User: The target is acyl carrier protein from Cyanophyceae.

Target sequence: MWRSLKNFFSSLWTYSDLSPDLRMRGRVNKALRHRPNLTVTEWHQTLWQSHEVAEVISEFVYQKMRAYSGVEFGRVRPGDRLNEDLHLPLICWFDWESSFCEEFYNSFGIDLEMAFDAGEFTTLGDLVLFLNRQLLSVNHS

Starting nanobody, numbered sequentially: QVQLVESGGGLVQAGGSLRLSCAASGSISSFLIMGWYRQAPGKQRELVAAILSDGYTNYADSVKGRFTLSRDNAKNTVYLQMNSLKPEDTAVYYCNVAGIHRYWGQGTQVTVSS

Predicted structure:
């Protein structure tokens, strides 16, 4: 019991420091609520296919960012700013960037760790196009 | 049941313009997505332009700056203004509307001669 309580408090303190801001997450989702919530297939076909983005890239971003941010990602558009509109630093788990890069490597065999800096991307479109270029460079080179 | 009536296709010389229209009728509720696809012989159908229920509009890179999609909510009609047409724009153009169900028009031929 005492060791379990000690571990629980340590985990809770860690979760408190690393946990998403749930009030901000609610505000982001509320701000997007008037938008249609596209399925992953609709999201790819409507927003990304016409820009030569591979479906595996748009699907990866859709699924992972939905999981990390708690945002209904079918409402997110290429022009949405990652910090100013989506508030990702506040609403995602603390180390989401490391998890994102690890899962990208597991899915595609591409190591993003040194090249990936979420602060370098202004919009979601910047991120998606960056990832697509990484995939295309491996397939062409 | 929803019916789509497409019009405005035809033959035009390169550099010319056409305006496509698509009127949706029947038991109609608001659609989430309205737009145009095209398919050239031997090629896959591709999105040309789409407008979402909130007004967000997306264009294929190949038509951006030349084509303009607009919507008349009162008439449940979507328009595609196609300017500076190229022979590469030659295709059958299909109106598409989507919500709970997806509906396609019968297609209208656009031919751009050089």
């Amino acid at each position: 019991m005492w060791r379990s309580l000690k571990n629980f408090f340590s985990s809770l303190w860690t979760y408190s420091d690393l946990s998403p801001d749930l009030r901000m997450r609610g505000r982001v989702n509320k701000a997007l609520r008037h938008r249609p919530n596209l399925t992953v297939t609709e999201w790819h076909q409507t927003l990304w296919q016409s820009h030569e983005v591979a479906e595996v890239i748009s699907e990866f971003v859709y699924q992972k960012m939905r999981a990390y941010s708690g945002v209904e990602f079918g409402r997110v558009r290429p022009g949405d700013r990652l910090n100013e509109d989506l508030h990702l630093p506040l609403i995602c788990w603390f180390d989401w960037e490391s998890s994102f890069c690890e899962e990208f490597y597991n899915s595609f065999g591409i190591d993003l760790e040194m090249a990936f800096d979420a602060g370098e991307f202004t919009t979601l479109g910047d991120l998606v196009l960056f990832l697509n270029r990484q995939l295309l460079s491996v397939n062409h080179s | 049941q929803v019916q789509l009536v497409e019009s405005g296709g035809g033959l035009v010389q390169a550099g010319g313009s056409l305006r496509l229209s698509c009127a949706a009728s029947g038991s109609i509720s608001s659609f989430l997505i309205m737009g145009w696809y095209r398919q050239a012989p031997g090629k896959q159908r591709e999105l040309v332009a789409a407008i979402l229920s909130d007004g967000y509009t997306n264009y294929a890179d190949s038509v951006k700056g030349r084509f303009t999609l607009s919507r008349d909510n009162a008439k449940n009609t979507v328009y595609l203004q196609m300017n500076s047409l190229k022979p590469e724009d030659t295709a059958v153009y299909y109106c598409n509307v989507a919500g709970i169900h997806r509906y396609w028009g019968q297609g209208t031929q656009v031919t751009v001669s050089s």

Expert: All structures and binding effects discussed here come from computation, not from measurement.

User: The first trial combines I100D and R102E in the binder's CDR3. Ile100 has no stable contact, and Arg102 only grazes the target's Gln45. Is this variant predicted to be the better binder?

Expert: Yes, predicted far better, and it becomes the working design. Neither new residue holds a steady contact, and the binder's Asp54 loses touch with the target's Arg35, so contacts don't explain the gain. The added negative charge may matter, but neither substitution can be credited alone.

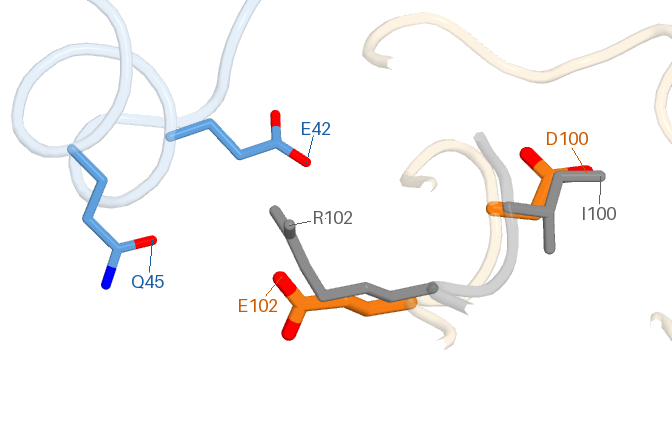
I100D and R102E near the target's Glu42 and Gln45, with old side chains gray, new ones orange and target residues blue. Only one of the repeated predictions is pictured each time, with dashes for its possible hydrogen bonds; the discussion ignores those that don't recur across predictions.

User: Tyr56 in CDR2 rests against the target's Leu47 and Arg77. Does Y56F cost us any binding?

Expert: Yes, the predicted loss is large, and the variant has no reliable placement on the target. Phenylalanine lacks only the hydroxyl, which suggests that this polar tip matters, although no hydrogen bond from it is evident.

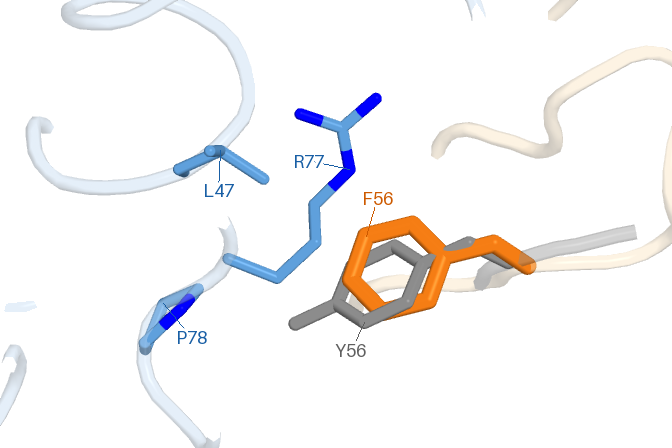
Y56F laid onto the earlier pose, with the target's Leu47, Arg77 and Pro78.

User: Ala98 in CDR3 makes no lasting contact. Is A98K likely to hurt the interaction?

Expert: No, it is predicted to help, and it joins the working design. Lys98 brushes the target's Glu42 and Gln45, while the binder's Asp61 now leans on the target's His51. A long, positive side chain near Glu42 plausibly adds attraction, even without a salt bridge.

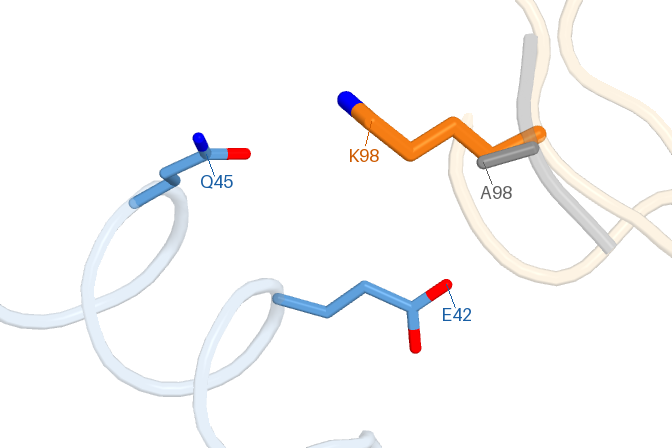
A98K with the target's Glu42 and Gln45.

User: Phe31 in CDR1 has no steady partner on the target. Can F31K be regarded as beneficial?

Expert: No, it is predicted to be about neutral and is not kept. Lys31 forms a salt bridge with the target's Glu42, and the binder's Leu52 picks up the target's Leu38, but the binder's Leu32 lets go of the target's Pro36. These changes may offset one another.

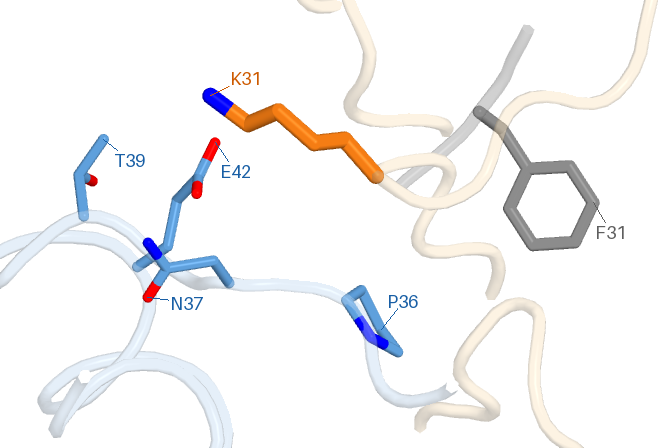
F31K with the target's Pro36, Asn37, Thr39 and Glu42, the old binder laid onto the new pose.

User: Leu52 in CDR2 sits against the target's Pro36. Does L52A make the binder stick better?

Expert: No, predicted binding is much worse, and no dependable binding position emerges. Alanine is probably too short to cover the proline ring as leucine does.

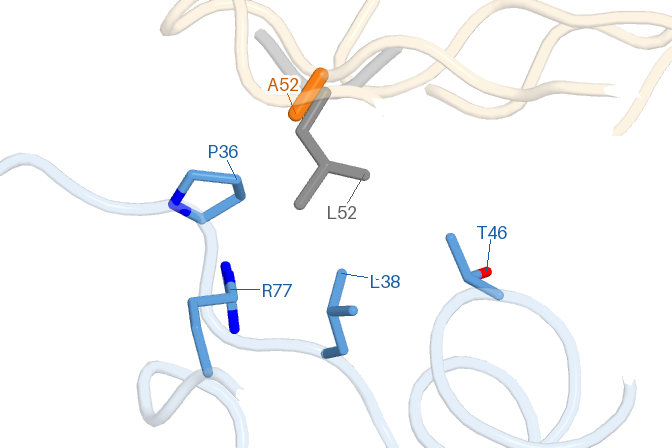
L52A laid onto the earlier pose, with the target's Pro36, Leu38, Thr46 and Arg77.

User: Leu32 in CDR1 contacts the target's Pro36 and Leu38. Is the L32W variant predicted to be the better binder?

Expert: No, predicted worse. The binder shifts, and Trp32 only skims the target's His34, Pro36 and Arg77. The binder's Phe31 now meets His34 and Arg35 and makes a backbone hydrogen bond to Arg77. However, the binder's Ile33, Leu47 and Asp54 lose the target's Glu42, Thr46 and Pro36, respectively. The bulky ring seems not to fit the original arrangement.

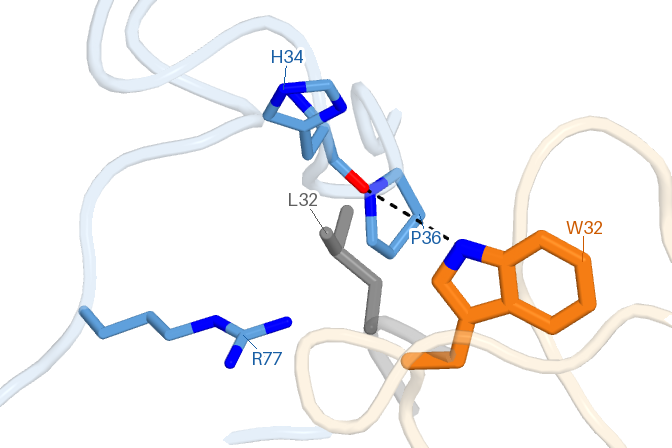
L32W with the target's His34, Pro36 and Arg77, the old binder laid onto the new pose.

User: Asp54 in CDR2 lies against the target's Pro36. Does D54Q cost us anything?

Expert: Yes, much of the predicted binding is lost, and the pose becomes uncertain. Glutamine is longer and uncharged, so it may fit this loop poorly or give up attraction to the target's nearby Arg35.

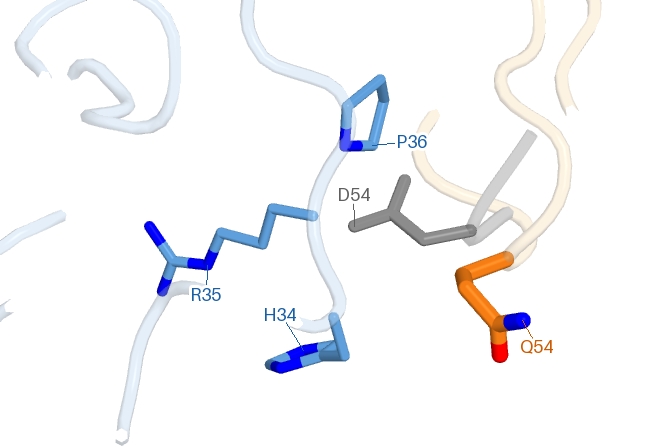
D54Q laid onto the earlier pose, with the target's His34, Arg35 and Pro36.

User: The binder's Ile33, in CDR1, touches the target's Leu38, Glu42 and Thr46, while its Tyr56 touches Leu47 and Arg77. Is I33H together with Y56F likely to hurt?

Expert: Yes, the pair is predicted to hurt badly. His33 keeps only a faint contact with Thr46. Phe56 retains both partners and adds the target's Pro78, and the binder's Asp54 regains Arg35. Losing isoleucine's nonpolar packing may contribute, but Y56F was already very damaging in an earlier design, so the share due to I33H is unclear.

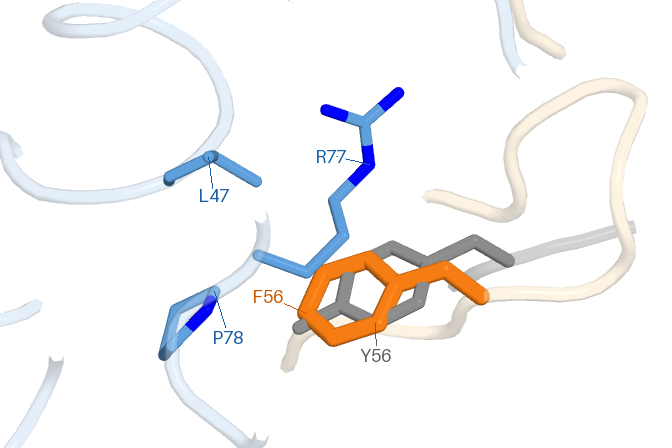
Y56F with the target's Leu47, Arg77 and Pro78.

User: Back to the binder's Leu52, on the target's Pro36. Can L52E be regarded as beneficial?

Expert: No, it is predicted to be strongly detrimental, with no trustworthy pose. Glutamate has the length that alanine lacks, but it would put a charge against a nonpolar ring. Reach alone appears insufficient.

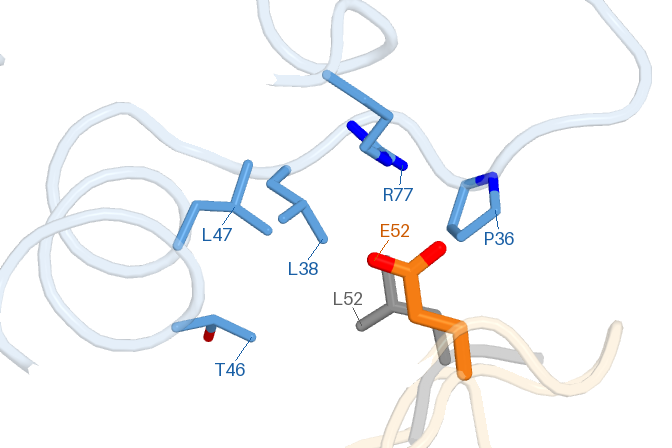
L52E laid onto the earlier pose, with the target's Pro36, Leu38, Thr46, Leu47 and Arg77.

User: The binder's Ile33 covers the target's Leu38, Glu42 and Thr46, and its Leu52 covers Pro36. Do I33L and L52P together make it stick better?

Expert: No, predicted binding falls sharply, and the complex cannot be placed with confidence. Proline shortens the side chain and constrains the backbone, which could distort CDR2. Leucine at 33 stays nonpolar but branches differently, and its own effect cannot be separated out.

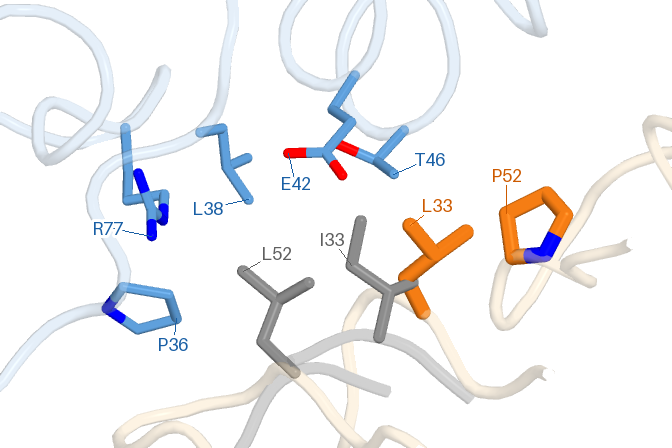
I33L and L52P with the target's Pro36, Leu38, Glu42, Thr46 and Arg77.

User: The binder's Phe31 still has no regular contact. Is the F31Y variant predicted to be the better binder?

Expert: No, predicted comparable, so phenylalanine stays. Tyr31 does not engage the target either, and its added hydroxyl apparently finds no partner.

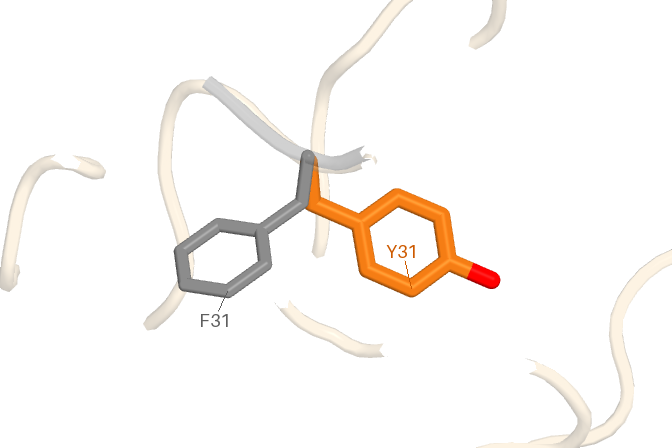
F31Y, with no target residue close enough to be drawn.

User: Ser29 in CDR1 also makes no stable contact. Does S29A cost us any binding?

Expert: No, predicted binding holds about level, and the substitution is not carried forward. Ala29 likewise stays clear of the target, so the serine hydroxyl seems dispensable.

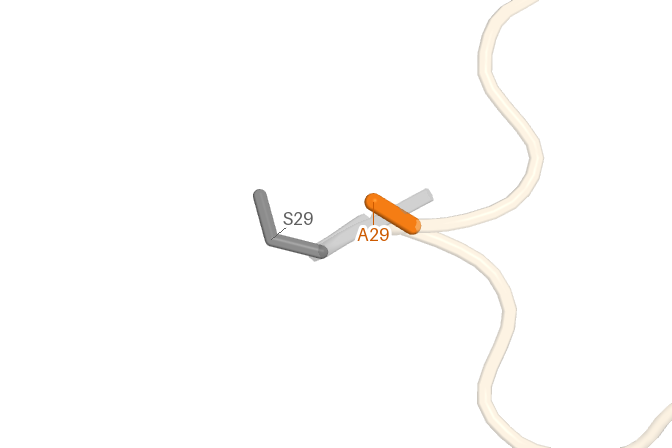
S29A, with no target residue near enough to be shown.

User: Asn58 in CDR2 hydrogen-bonds to the target's Ser50 and His51 and to the backbone of its Thr46. Is N58I likely to hurt?

Expert: Yes, it is expected to hurt a great deal. Ile58 settles against the target's Thr46 and Leu47, but the hydrogen bonds disappear, and the binder's Asp61 no longer leans on His51. Nonpolar contact appears to be a poor replacement for an amide that can both donate and accept hydrogen bonds.

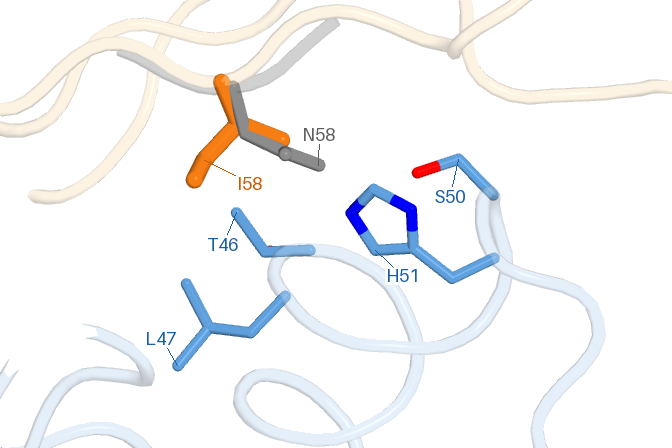
N58I with the target's Thr46, Leu47, Ser50 and His51.

User: Starting again from the binder's Asn58 and its bonds to the target's Thr46, Ser50 and His51, can N58M be regarded as beneficial?

Expert: No, it is predicted to be highly detrimental, and no convincing pose is found. Methionine is more flexible than isoleucine but also cannot reproduce the amide's bonds, which points to that polar network as the likely requirement.

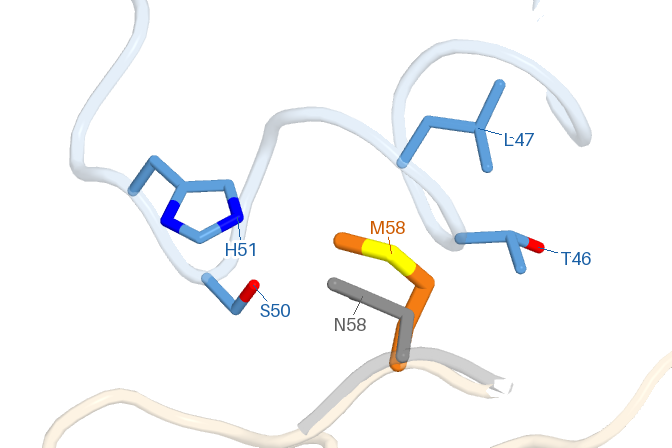
N58M with the target's Thr46, Leu47, Ser50 and His51.

User: Ser53 in CDR2 makes only glancing contact with the target's Pro36. Does S53R make the binder stick better?

Expert: No, it makes predicted binding far worse. Arg53 touches Pro36 just as lightly, so contacts don't account for the drop. Crowding in the loop, or repulsion from the target's Arg35 and Arg77, is possible.

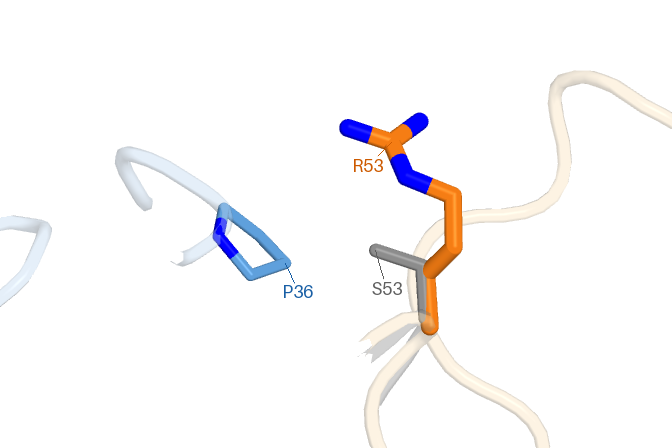
S53R with the target's Pro36.

User: With the binder's Leu52 still against the target's Pro36, is the L52D variant predicted to be the better binder?

Expert: No, predicted far worse, with its placement unresolved. Aspartate branches much as leucine does but is shorter and charged. Together with the other replacements here, this suggests a need for both size and nonpolar character.

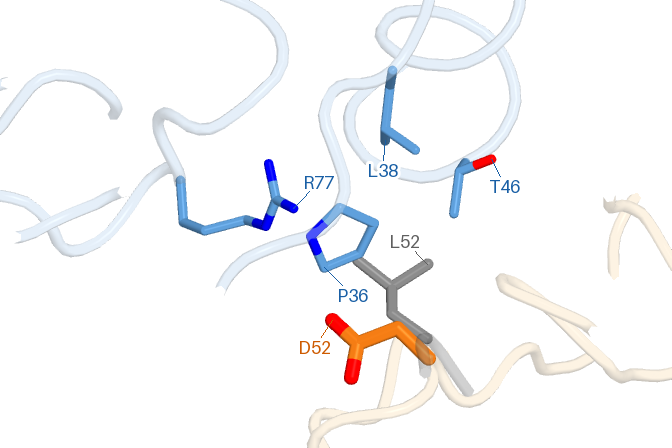
L52D laid onto the earlier pose, with the target's Pro36, Leu38, Thr46 and Arg77.

User: The binder's Leu32 lies against the target's Pro36 and Leu38. Does L32K cost us anything?

Expert: No, it gains predicted binding and enters the working design. Lys32 gives up Leu38 but keeps Pro36 and forms a salt bridge with the target's Glu42. The binder's Asp54 regains Arg35, while its Asp61 stops leaning on His51. Lysine's slim carbon chain probably preserves packing that tryptophan disrupts, while its tip reaches the acid. Lys31 made a similar bridge, but there the contact between residue 32 and Pro36 was lost.

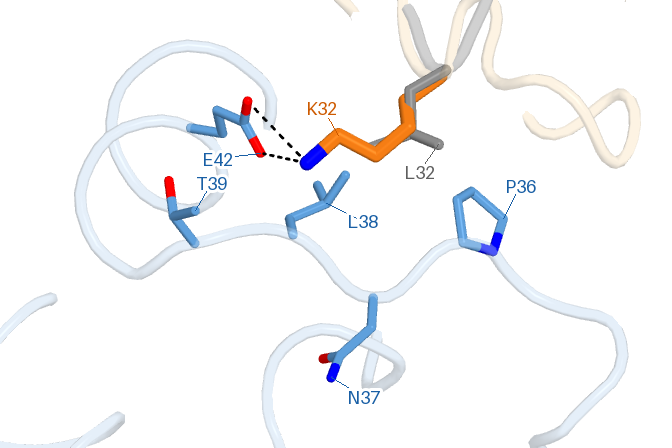
L32K with the target's Pro36, Asn37, Leu38, Thr39 and Glu42.

User: Which design comes out best overall?

Expert: The one carrying L32K, A98K, I100D and R102E. It is predicted to bind far better than the starting nanobody, with a confidently modelled interface.

Final sequence: QVQLVESGGGLVQAGGSLRLSCAASGSISSFKIMGWYRQAPGKQRELVAAILSDGYTNYADSVKGRFTLSRDNAKNTVYLQMNSLKPEDTAVYYCNVKGDHEYWGQGTQVTVSS

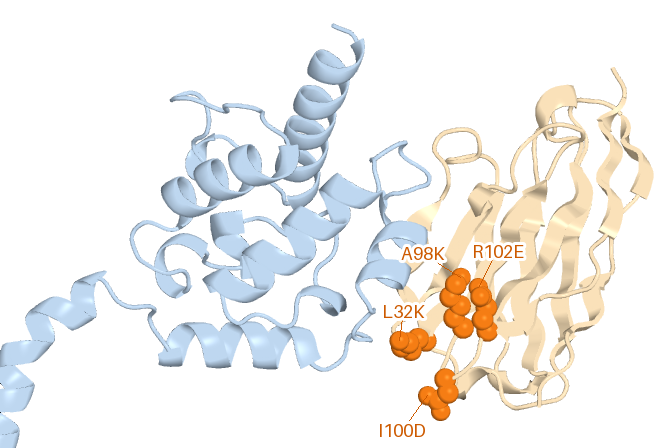
The whole final complex, with the target pale blue, the binder pale orange and the side chains that differ from the start as orange spheres.

User: What does this target want from a binder?

Expert: The predictions favor keeping CDR2 intact. That means a sizeable nonpolar Leu52 against the target's Pro36 and Arg77, a short, acidic Asp54 beside Arg35 and Pro36, and Tyr56, with its hydroxyl, against Leu47 and Arg77. Asn58 supplies the amide that bonds to the target's Thr46 backbone, Ser50 and His51.

Around this core, the binder's Ile33 lies on the target's Leu38 and Glu42, its framework Leu47 meets Thr46, and its Asp61 hydrogen-bonds to His51, though none was tested alone. The predictions also favor lysines at binder positions 32 and 98, near the target's Glu42, and the acidic pair at 100 and 102, whose benefit remains unexplained. The substitutions tried at 29 and 31 make little difference.

They argue against small or acidic residues at binder position 52, arginine at 53, glutamine at 54, phenylalanine at 56, nonpolar residues at 58 and a bulky ring at 32. A new contact seems most useful when the existing hold on the target's Pro36 and the hydrogen bonds from the binder's Asn58 survive.